# Side-chain substitutions in a minibinder against an HxlR-type helix-turn-helix protein

The target is an HTH hxlR-type domain-containing protein from Candidatus Marsarchaeota group 2, or possibly one domain of it, and the binder has 73 residues.

Target sequence: MQSTSKVCPIVATIHRIGSEWKLIIIRYLMDRPLRFNQLLRLSGADSKTLSRVLRQLEDEGLVRREVISTRPFAVEYSLTEQAQELRPVIEEMRRWGEKWIDLEAEARELAGVIDDA

Starting binder sequence: SLSQAEIDFVKGELVMNLIILAEMQARPEAIDYGGPEDDLNEQGLTPEERLARAMAFYQRRVRRNVRILRAAQ

Folding the sequences together gives this model.
């Protein structure tokens, strides 16, 4: 059995960004830098989860945390240049999903959206 | 009325929210916040309770975004 001397770049990418929380956070930060409480509101994550995901993204070089004020204390999160290169990947995932996924059917199944009848 | 850019944004958000919901529903055990059931947040919620709240949040967003897209037709 040969050792795995080559890692598929697609699989490696999925392992780095493929959690549901990571993808959502990256997507929101592509538009602009955001503060922790803005990310809480946008993502629906609780504070413990968001802190852990942001730490993971920072450790992986995908998110930068900057203190932008000390009076009052304020921190912004933004994407690194490495992470900004994911924009066309995420946009193509969106376009593929819009083309091939029946969004109405998925919304009915996953979220209980009903027909107006 | 919504511009095409606004419609595209809402569609993109809907796609992402449905992906997240599908993952939460298919693999709830993957929501391991780094510990056993006694890993509570500041509000005293278990990982399961936090997942349920997150799912409800995304379900509401999906319903809102579907309404927006239906109204734009």
């Amino acid at each position: 059995m040969q050792s795995t001397s080559k890692v598929c770049p697609i699989v490696a990418t999925i392992h780095r960004i493929g959690s549901e929380w990571k993808l959502i956070i990256i997507r929101y930060l592509m538009d602009r830098p955001l503060r922790f409480n803005q990310l809480l509101r946008l993502s629906g994550a609780d504070s413990k989860t968001l802190s852990r995901v942001l730490r993971q993204l920072e450790d992986e070089g995908l998110v930068r945390r900057e203190v932008i004020s000390t009076r009052p204390f304020a921190v912004e999160y933004s994407l690194t240049e490495q992470a900004q290169e994911l924009r066309p990947v995420i946009e193509e995932m969106r376009r593929w999903g819009e083309k091939w996924i029946d969004l109405e059917a998925e919304a009915r199944e996953l979220a209980g959206v009903i027909d107006d009848a | 009325s919504l511009s095409q850019a606004e419609i595209d944004f809402v569609k993109g958000e809907l796609v992402m929210n449905l992906i997240i919901l599908a993952e939460m529903q298919a693999r709830p055990e993957a929501i391991d916040y780094g510990g056993p059931e006694d890993d509570l947040n500041e509000q005293g919620l278990t990982p399961e309770e936090r997942l349920a709240r997150a799912m409800a949040f995304y379900q509401r967003r999906v319903r809102r975004n579907v309404r927006i897209l239906r109204a734009a037709q």

The site combines a helical patch around target E20, W21, L23 and I24, a polar stretch from L42 to K48, and the C-terminal region from E98 to D115. The binder's first helix lies against the helical patch and target L103, A107 and L110. Its connecting loop reaches target S47 and K48, and its second helix runs from target D46 to the C-terminal tail.

All structures and effects on binding described here come from computation, with no experimental measurement. Each candidate is built from and compared with the current lead, initially the starting design.

## E23->M

Binder E23, in the first helix, has no persistent contact with the target. Replacing it with methionine is predicted to be roughly neutral, so the current lead stands.

M23 reaches target I14, but the binder shifts, and its M16 and I20 both lose contact with target I24. The new nonpolar contact may simply be offset by those losses.

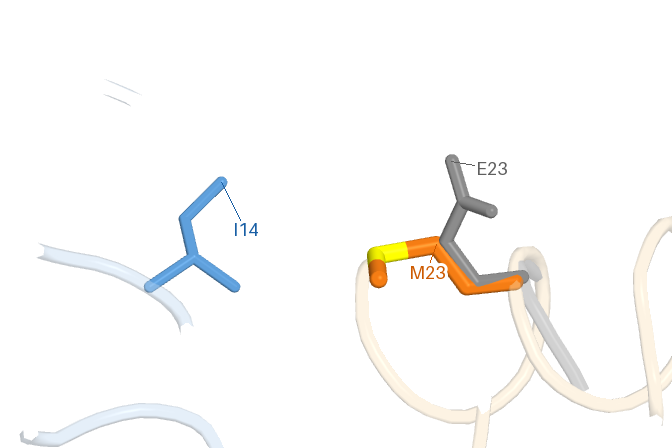
E23->M near target I14, with the old binder laid onto the new pose and, as in all close-ups, the old side chain gray, the new one orange and target residues blue. In every panel, a dashed line is a polar contact in that particular model; the text follows the consensus of the predictions, so the two can differ.

## M16->F + E23->M + Q25->R

In the first helix, binder M16 rests against target L23 and I24, E23 has no regular partner, and Q25 hydrogen-bonds to the backbone of target L110. Together, the substitutions are predicted to stabilize the complex greatly, and this candidate becomes the current lead.

F16 lies against target I24 and R27, M23 covers target S19, E20 and L23, and R25 forms a salt bridge with target E109. Binder E13 also trades its hydrogen bond to target Y28 for a salt bridge with target R27. Broader nonpolar coverage and complementary charges plausibly contribute. E23->M did little alone, but the gain cannot be assigned to any one substitution.

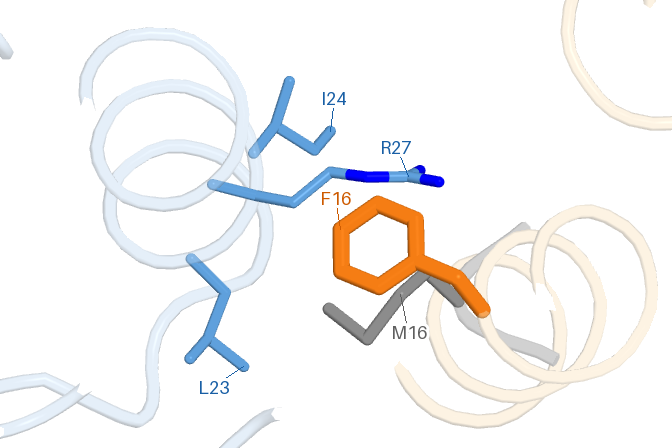
M16->F beside target L23, I24 and R27.

## G34->D

Binder G34, in the loop, only grazes target R52. With aspartate here, the prediction is essentially unchanged, and the substitution is not kept.

D34 also remains at the fringe of target R52. Although the charges are complementary, no salt bridge forms, which may explain the lack of benefit.

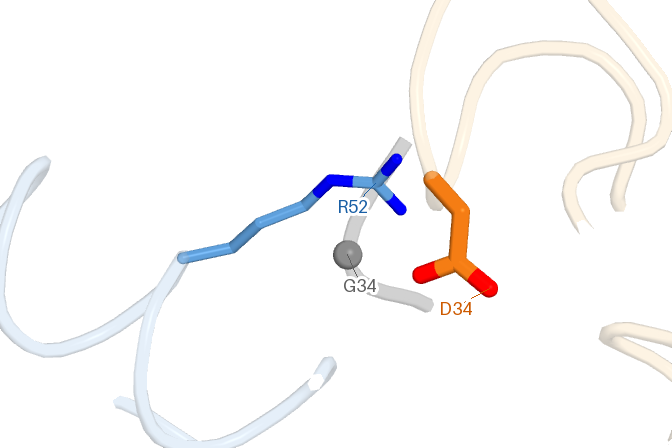
G34->D near target R52, with the old binder laid onto the new pose.

## L18->D

Binder L18 projects from the first helix into a patch formed by target L103, E106, A107 and L110. Aspartate is predicted to be severely damaging and is discarded.

The binder can no longer be placed with confidence, so new contacts cannot be described. The likely cost is that of burying a carboxylate among nonpolar groups, next to the similarly charged target E106.

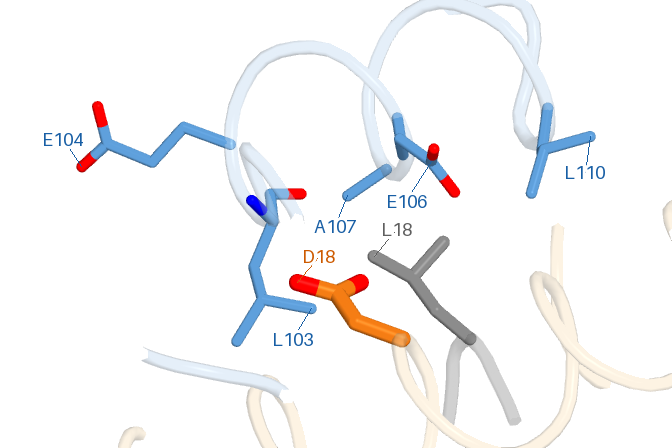
L18->D amid target L103, E106, A107 and L110.

## A22->D

One helical turn along, binder A22 makes only glancing contact with target L110. Aspartate is computed to be highly unfavorable, leaving the current lead in place.

Again, no reliable arrangement of the complex emerges. Aspartate may be poorly solvated beside the leucine, and it also favors helices less than alanine does. A residue with little direct contact can thus still be sensitive to substitution.

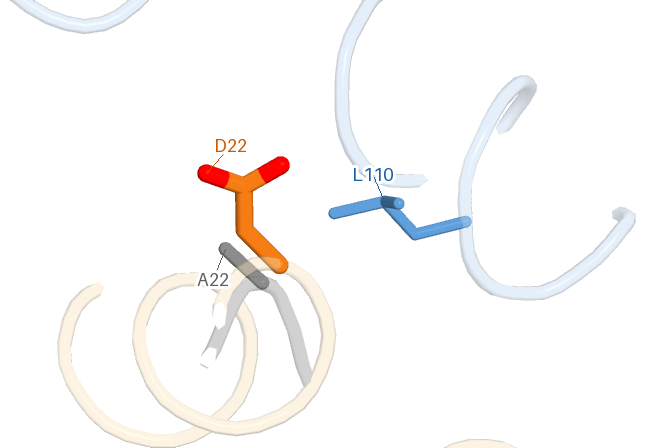
A22->D next to target L110.

## E49->Q

Binder E49, in the second helix, does not consistently touch the target. Glutamine is predicted to be tolerated without any gain and is not adopted.

Q49 stays clear of the target too, suggesting that the interface has little use for the charge at this position.

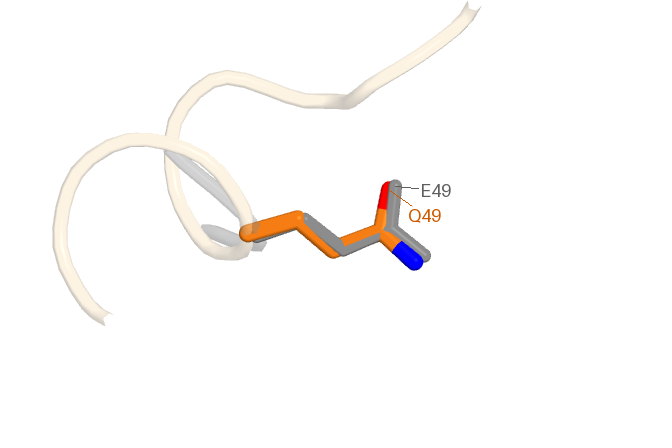
E49->Q, with no target residue close enough to be drawn.

## Y33->H + Y58->V + R63->W

Binder Y33, in the loop, brushes target T49. In the second helix, Y58 lies against target I24 and S43 and hydrogen-bonds to the S43 backbone, while R63 bonds to the backbone of target A111 and touches V113. The combination comes out behind in the prediction and is set aside.

W63 preserves the arginine's contacts, but neither H33 nor V58 engages the target, and the salt bridge from binder R25 to target E109 disappears. Losing the tyrosine's reach and hydroxyl at position 58 is a plausible cause, although this candidate does not isolate it.

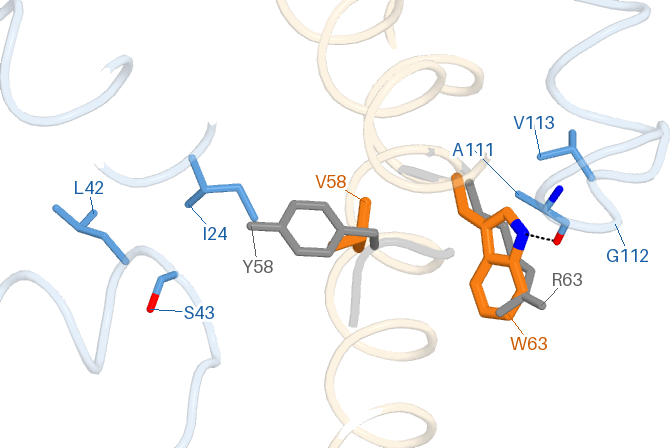
Y58->V and R63->W with target I24, L42, S43, A111 and V113.

## E29->A

Binder E29, at the end of the first helix, has no lasting target contact. Alanine is expected to help, and the candidate takes over as the current lead.

A29 does not touch the target either. Elsewhere, binder D38 gains a salt bridge with target K48, and F16 reaches target L23, though the latter also happens in candidates with no predicted gain. The effect is probably indirect, perhaps through alanine's helix preference or the removal of a negative charge facing an acidic part of the target.

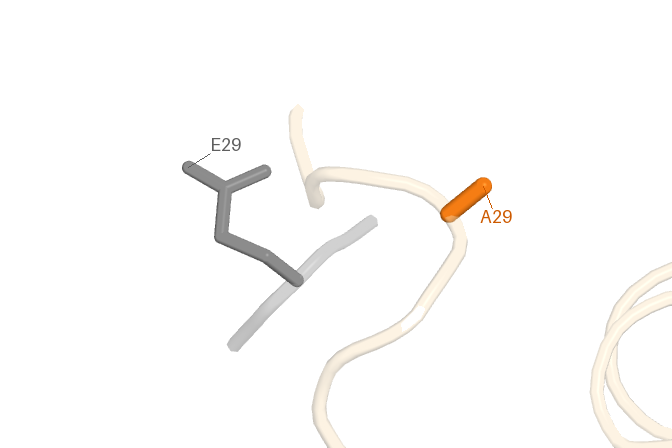
E29->A, with the old binder laid onto the new pose and no target residue within drawing range.

## Y33->F + L40->I + Q59->E

In the current lead's loop, Y33 hydrogen-bonds to target E20, and the backbone of L40 bonds to target K48. Binder Q59, in the second helix, touches target A111 and hydrogen-bonds to the L110 backbone. This set is predicted to destabilize the complex and is not carried forward.

F33 gives up the bond to target E20, instead touching W21 and bonding to R52 through its backbone. I40 retains the backbone bond. E59 still touches target A111 but loses its hydrogen bond, as expected of a carboxylate that cannot donate to a carbonyl. Binder R25 also loses its salt bridge. These polar losses may account for the result, but their shares are unresolved.

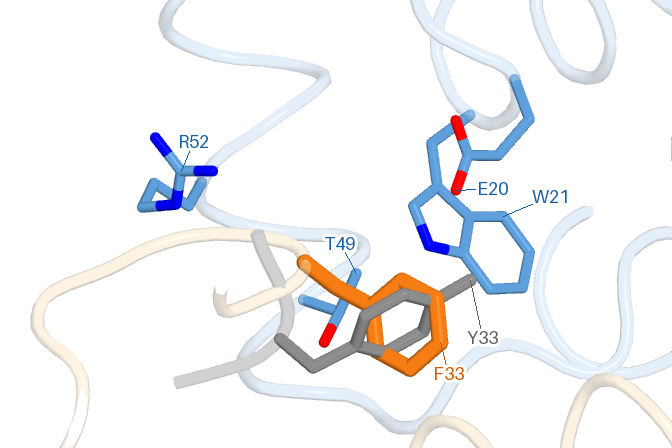
Y33->F among target E20, W21, T49 and R52.

## G34->D in the lead carrying A29

Binder G34 now has no regular contact with the target. Aspartate again comes out level in the prediction, and glycine stays.

This time D34 does form a salt bridge with target R52, while binder D39 replaces D38 as the partner of target K48. An exposed ion pair may barely repay the cost of shedding water and restricting the loop.

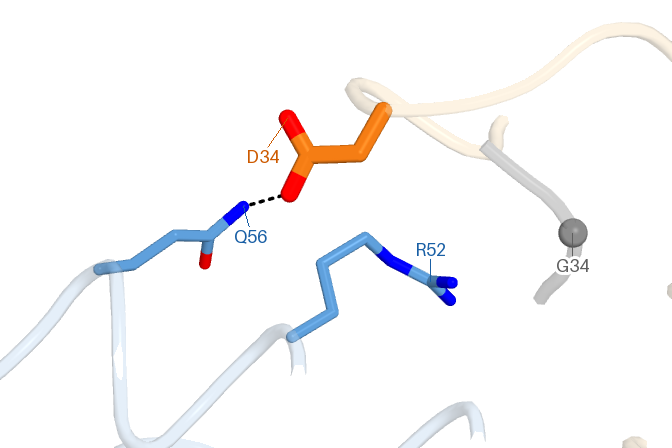
G34->D beside target R52 and Q56, with the old binder laid onto the new pose.

## F16->R + V66->M + R70->K

Binder F16 covers target L23, I24 and R27. In the second helix, V66 touches target V113, while R70 pairs with target E104, bonds to the I114 backbone and lies against D116. The three substitutions together are expected to hurt, so the current lead is retained.

R16 leaves target L23 and I24 and sits close to the positive charges of target R27 and R94. M66 adds contacts with target E104 and A107, and K70 pairs with target E104 and D115 but loses the backbone bond. Repulsion and lost nonpolar contact at position 16 offer a likely explanation, though the other substitutions may contribute.

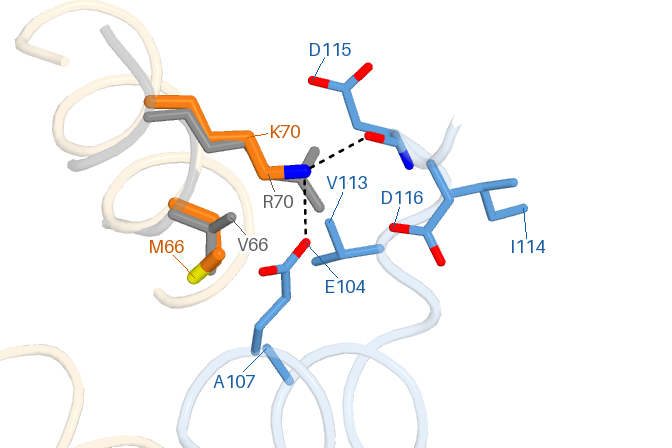
V66->M and R70->K with target E104, A107, V113, I114, D115 and D116.

## P28->A

Binder P28, late in the first helix, has no sustained contact with the target. Alanine is predicted to be advantageous, making this candidate the current lead.

A28 remains off the interface, but contacts shift around it. Binder R27 meets target E20, binder L21 reaches target A111, and binder D39 pairs with target K48. Meanwhile, binder L18 loses target L110, and R25 loses its salt bridge with target E109. Alanine restores the backbone NH that proline lacks and may let the helix settle differently, although these mixed contact changes do not establish a cause.

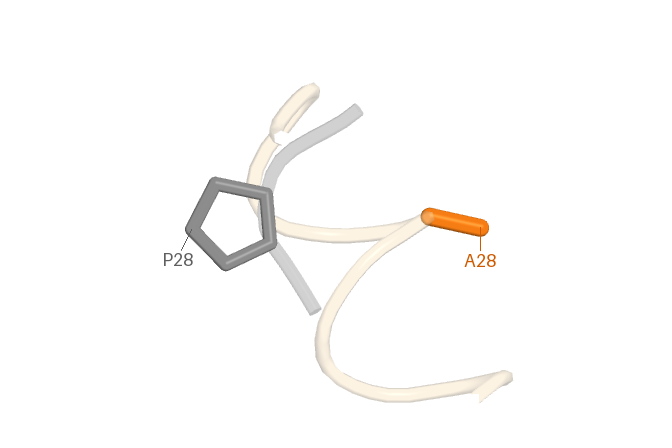
P28->A, with the old binder laid onto the new pose and no target residue near enough to appear.

## E42->K

Binder E42, in the loop, hydrogen-bonds to the backbone of target S47 while lying near the like charge of target D46. Reversing its charge is computed to be unfavorable, and glutamate is kept.

K42 only skims target S47 and forms no salt bridge with D46. The backbone hydrogen bond, which lysine cannot accept, appears to be worth more than relief from the repulsion.

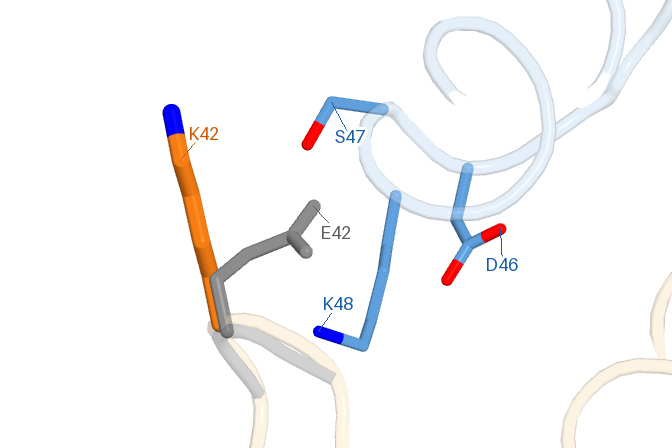
E42->K near target D46, S47 and K48.

## N41->Y

The neighboring binder N41 hydrogen-bonds to target D46 and nestles against D46 and K48. Tyrosine comes out behind in the prediction and is dropped.

Y41 finds no consistent partner, and binder D39 loses its salt bridges with target K48 and R52. The compact amide probably positions this part of the loop in a way that a bulky ring cannot.

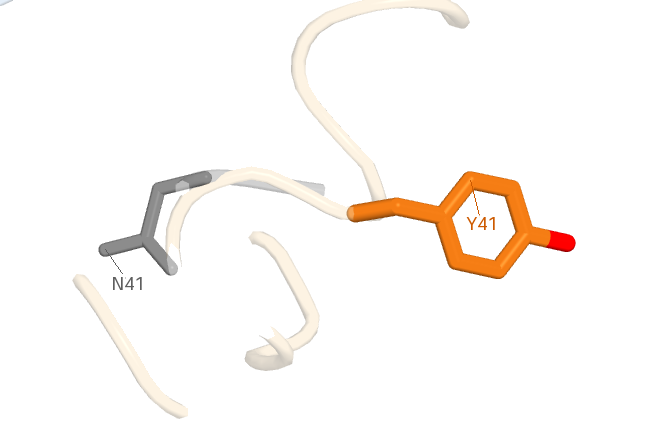
N41->Y alongside target D46, S47 and K48.

## Y58->S

Binder Y58 still spans target I24 and S43 and hydrogen-bonds to the S43 backbone. Serine is predicted to destabilize the complex, so tyrosine remains.

S58 has a hydroxyl but is apparently too short to reach the target. This isolated substitution agrees with the earlier candidate containing V58, suggesting that the position needs tyrosine's length for both packing and hydrogen bonding.

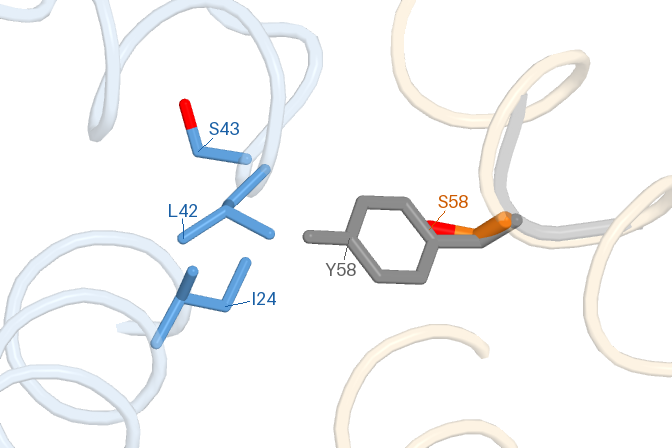
Y58->S facing target I24, L42 and S43.

## L18->I

Binder L18 now contacts target L103, E106 and A107. Isoleucine is predicted to be tolerated, with no clear advantage, and leucine is retained.

I18 keeps target L103 and E106 but loses A107. Set against the aspartate result, this suggests that nonpolar character matters more here than exact branching.

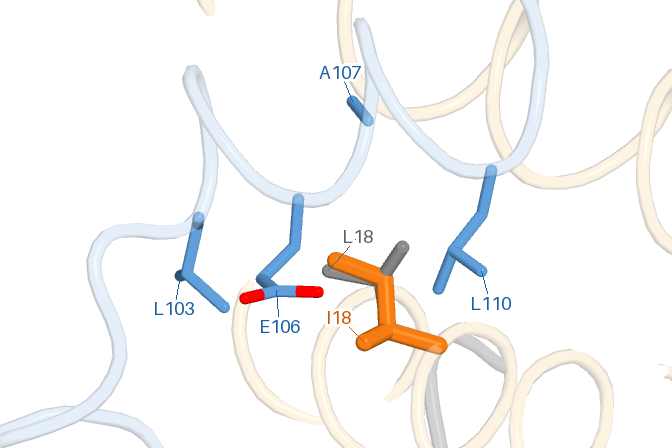
L18->I with target L103, E106, A107 and L110.

## The resulting design and what the target favors

The best design overall carries M16->F + E23->M + Q25->R + P28->A + E29->A. It comes out far ahead of the starting design in the prediction, with a confidently modelled interface.

Final binder sequence: SLSQAEIDFVKGELVFNLIILAMMRARAAAIDYGGPEDDLNEQGLTPEERLARAMAFYQRRVRRNVRILRAAQ

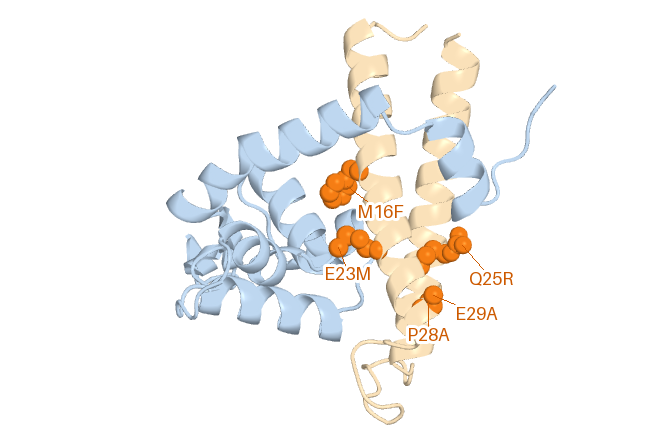
The whole final complex, with the target pale blue, the binder pale orange and side chains that differ from the start as orange spheres.

The predictions favor a nonpolar face on the binder's first helix, with F16 and M23 over target L23, I24 and their neighbors, and leucine or isoleucine at position 18 against target L103. R25 belongs to the most favorable combination, but in the final model it touches target L110 and bonds to the E109 backbone without a salt bridge. Away from the interface, alanine is preferred at binder positions 28 and 29.

In the loop, the predictions favor a compact amide at binder position 41 for target D46 and a hydrogen-bond acceptor at 42 for the S47 backbone. In the second helix, they favor tyrosine at 58, reaching target I24 and S43. Binder Q59, R63 and R70 donate hydrogen bonds to the target's C-terminal backbone, though none was varied alone.

The substitutions to avoid, by these predictions, are aspartate at binder position 18 or 22, a short side chain at 58, a bulky ring at 41, lysine at 42 and, less certainly, a positive charge at 16 beside target R27 and R94. An extra salt bridge from binder position 34 brings no computed gain.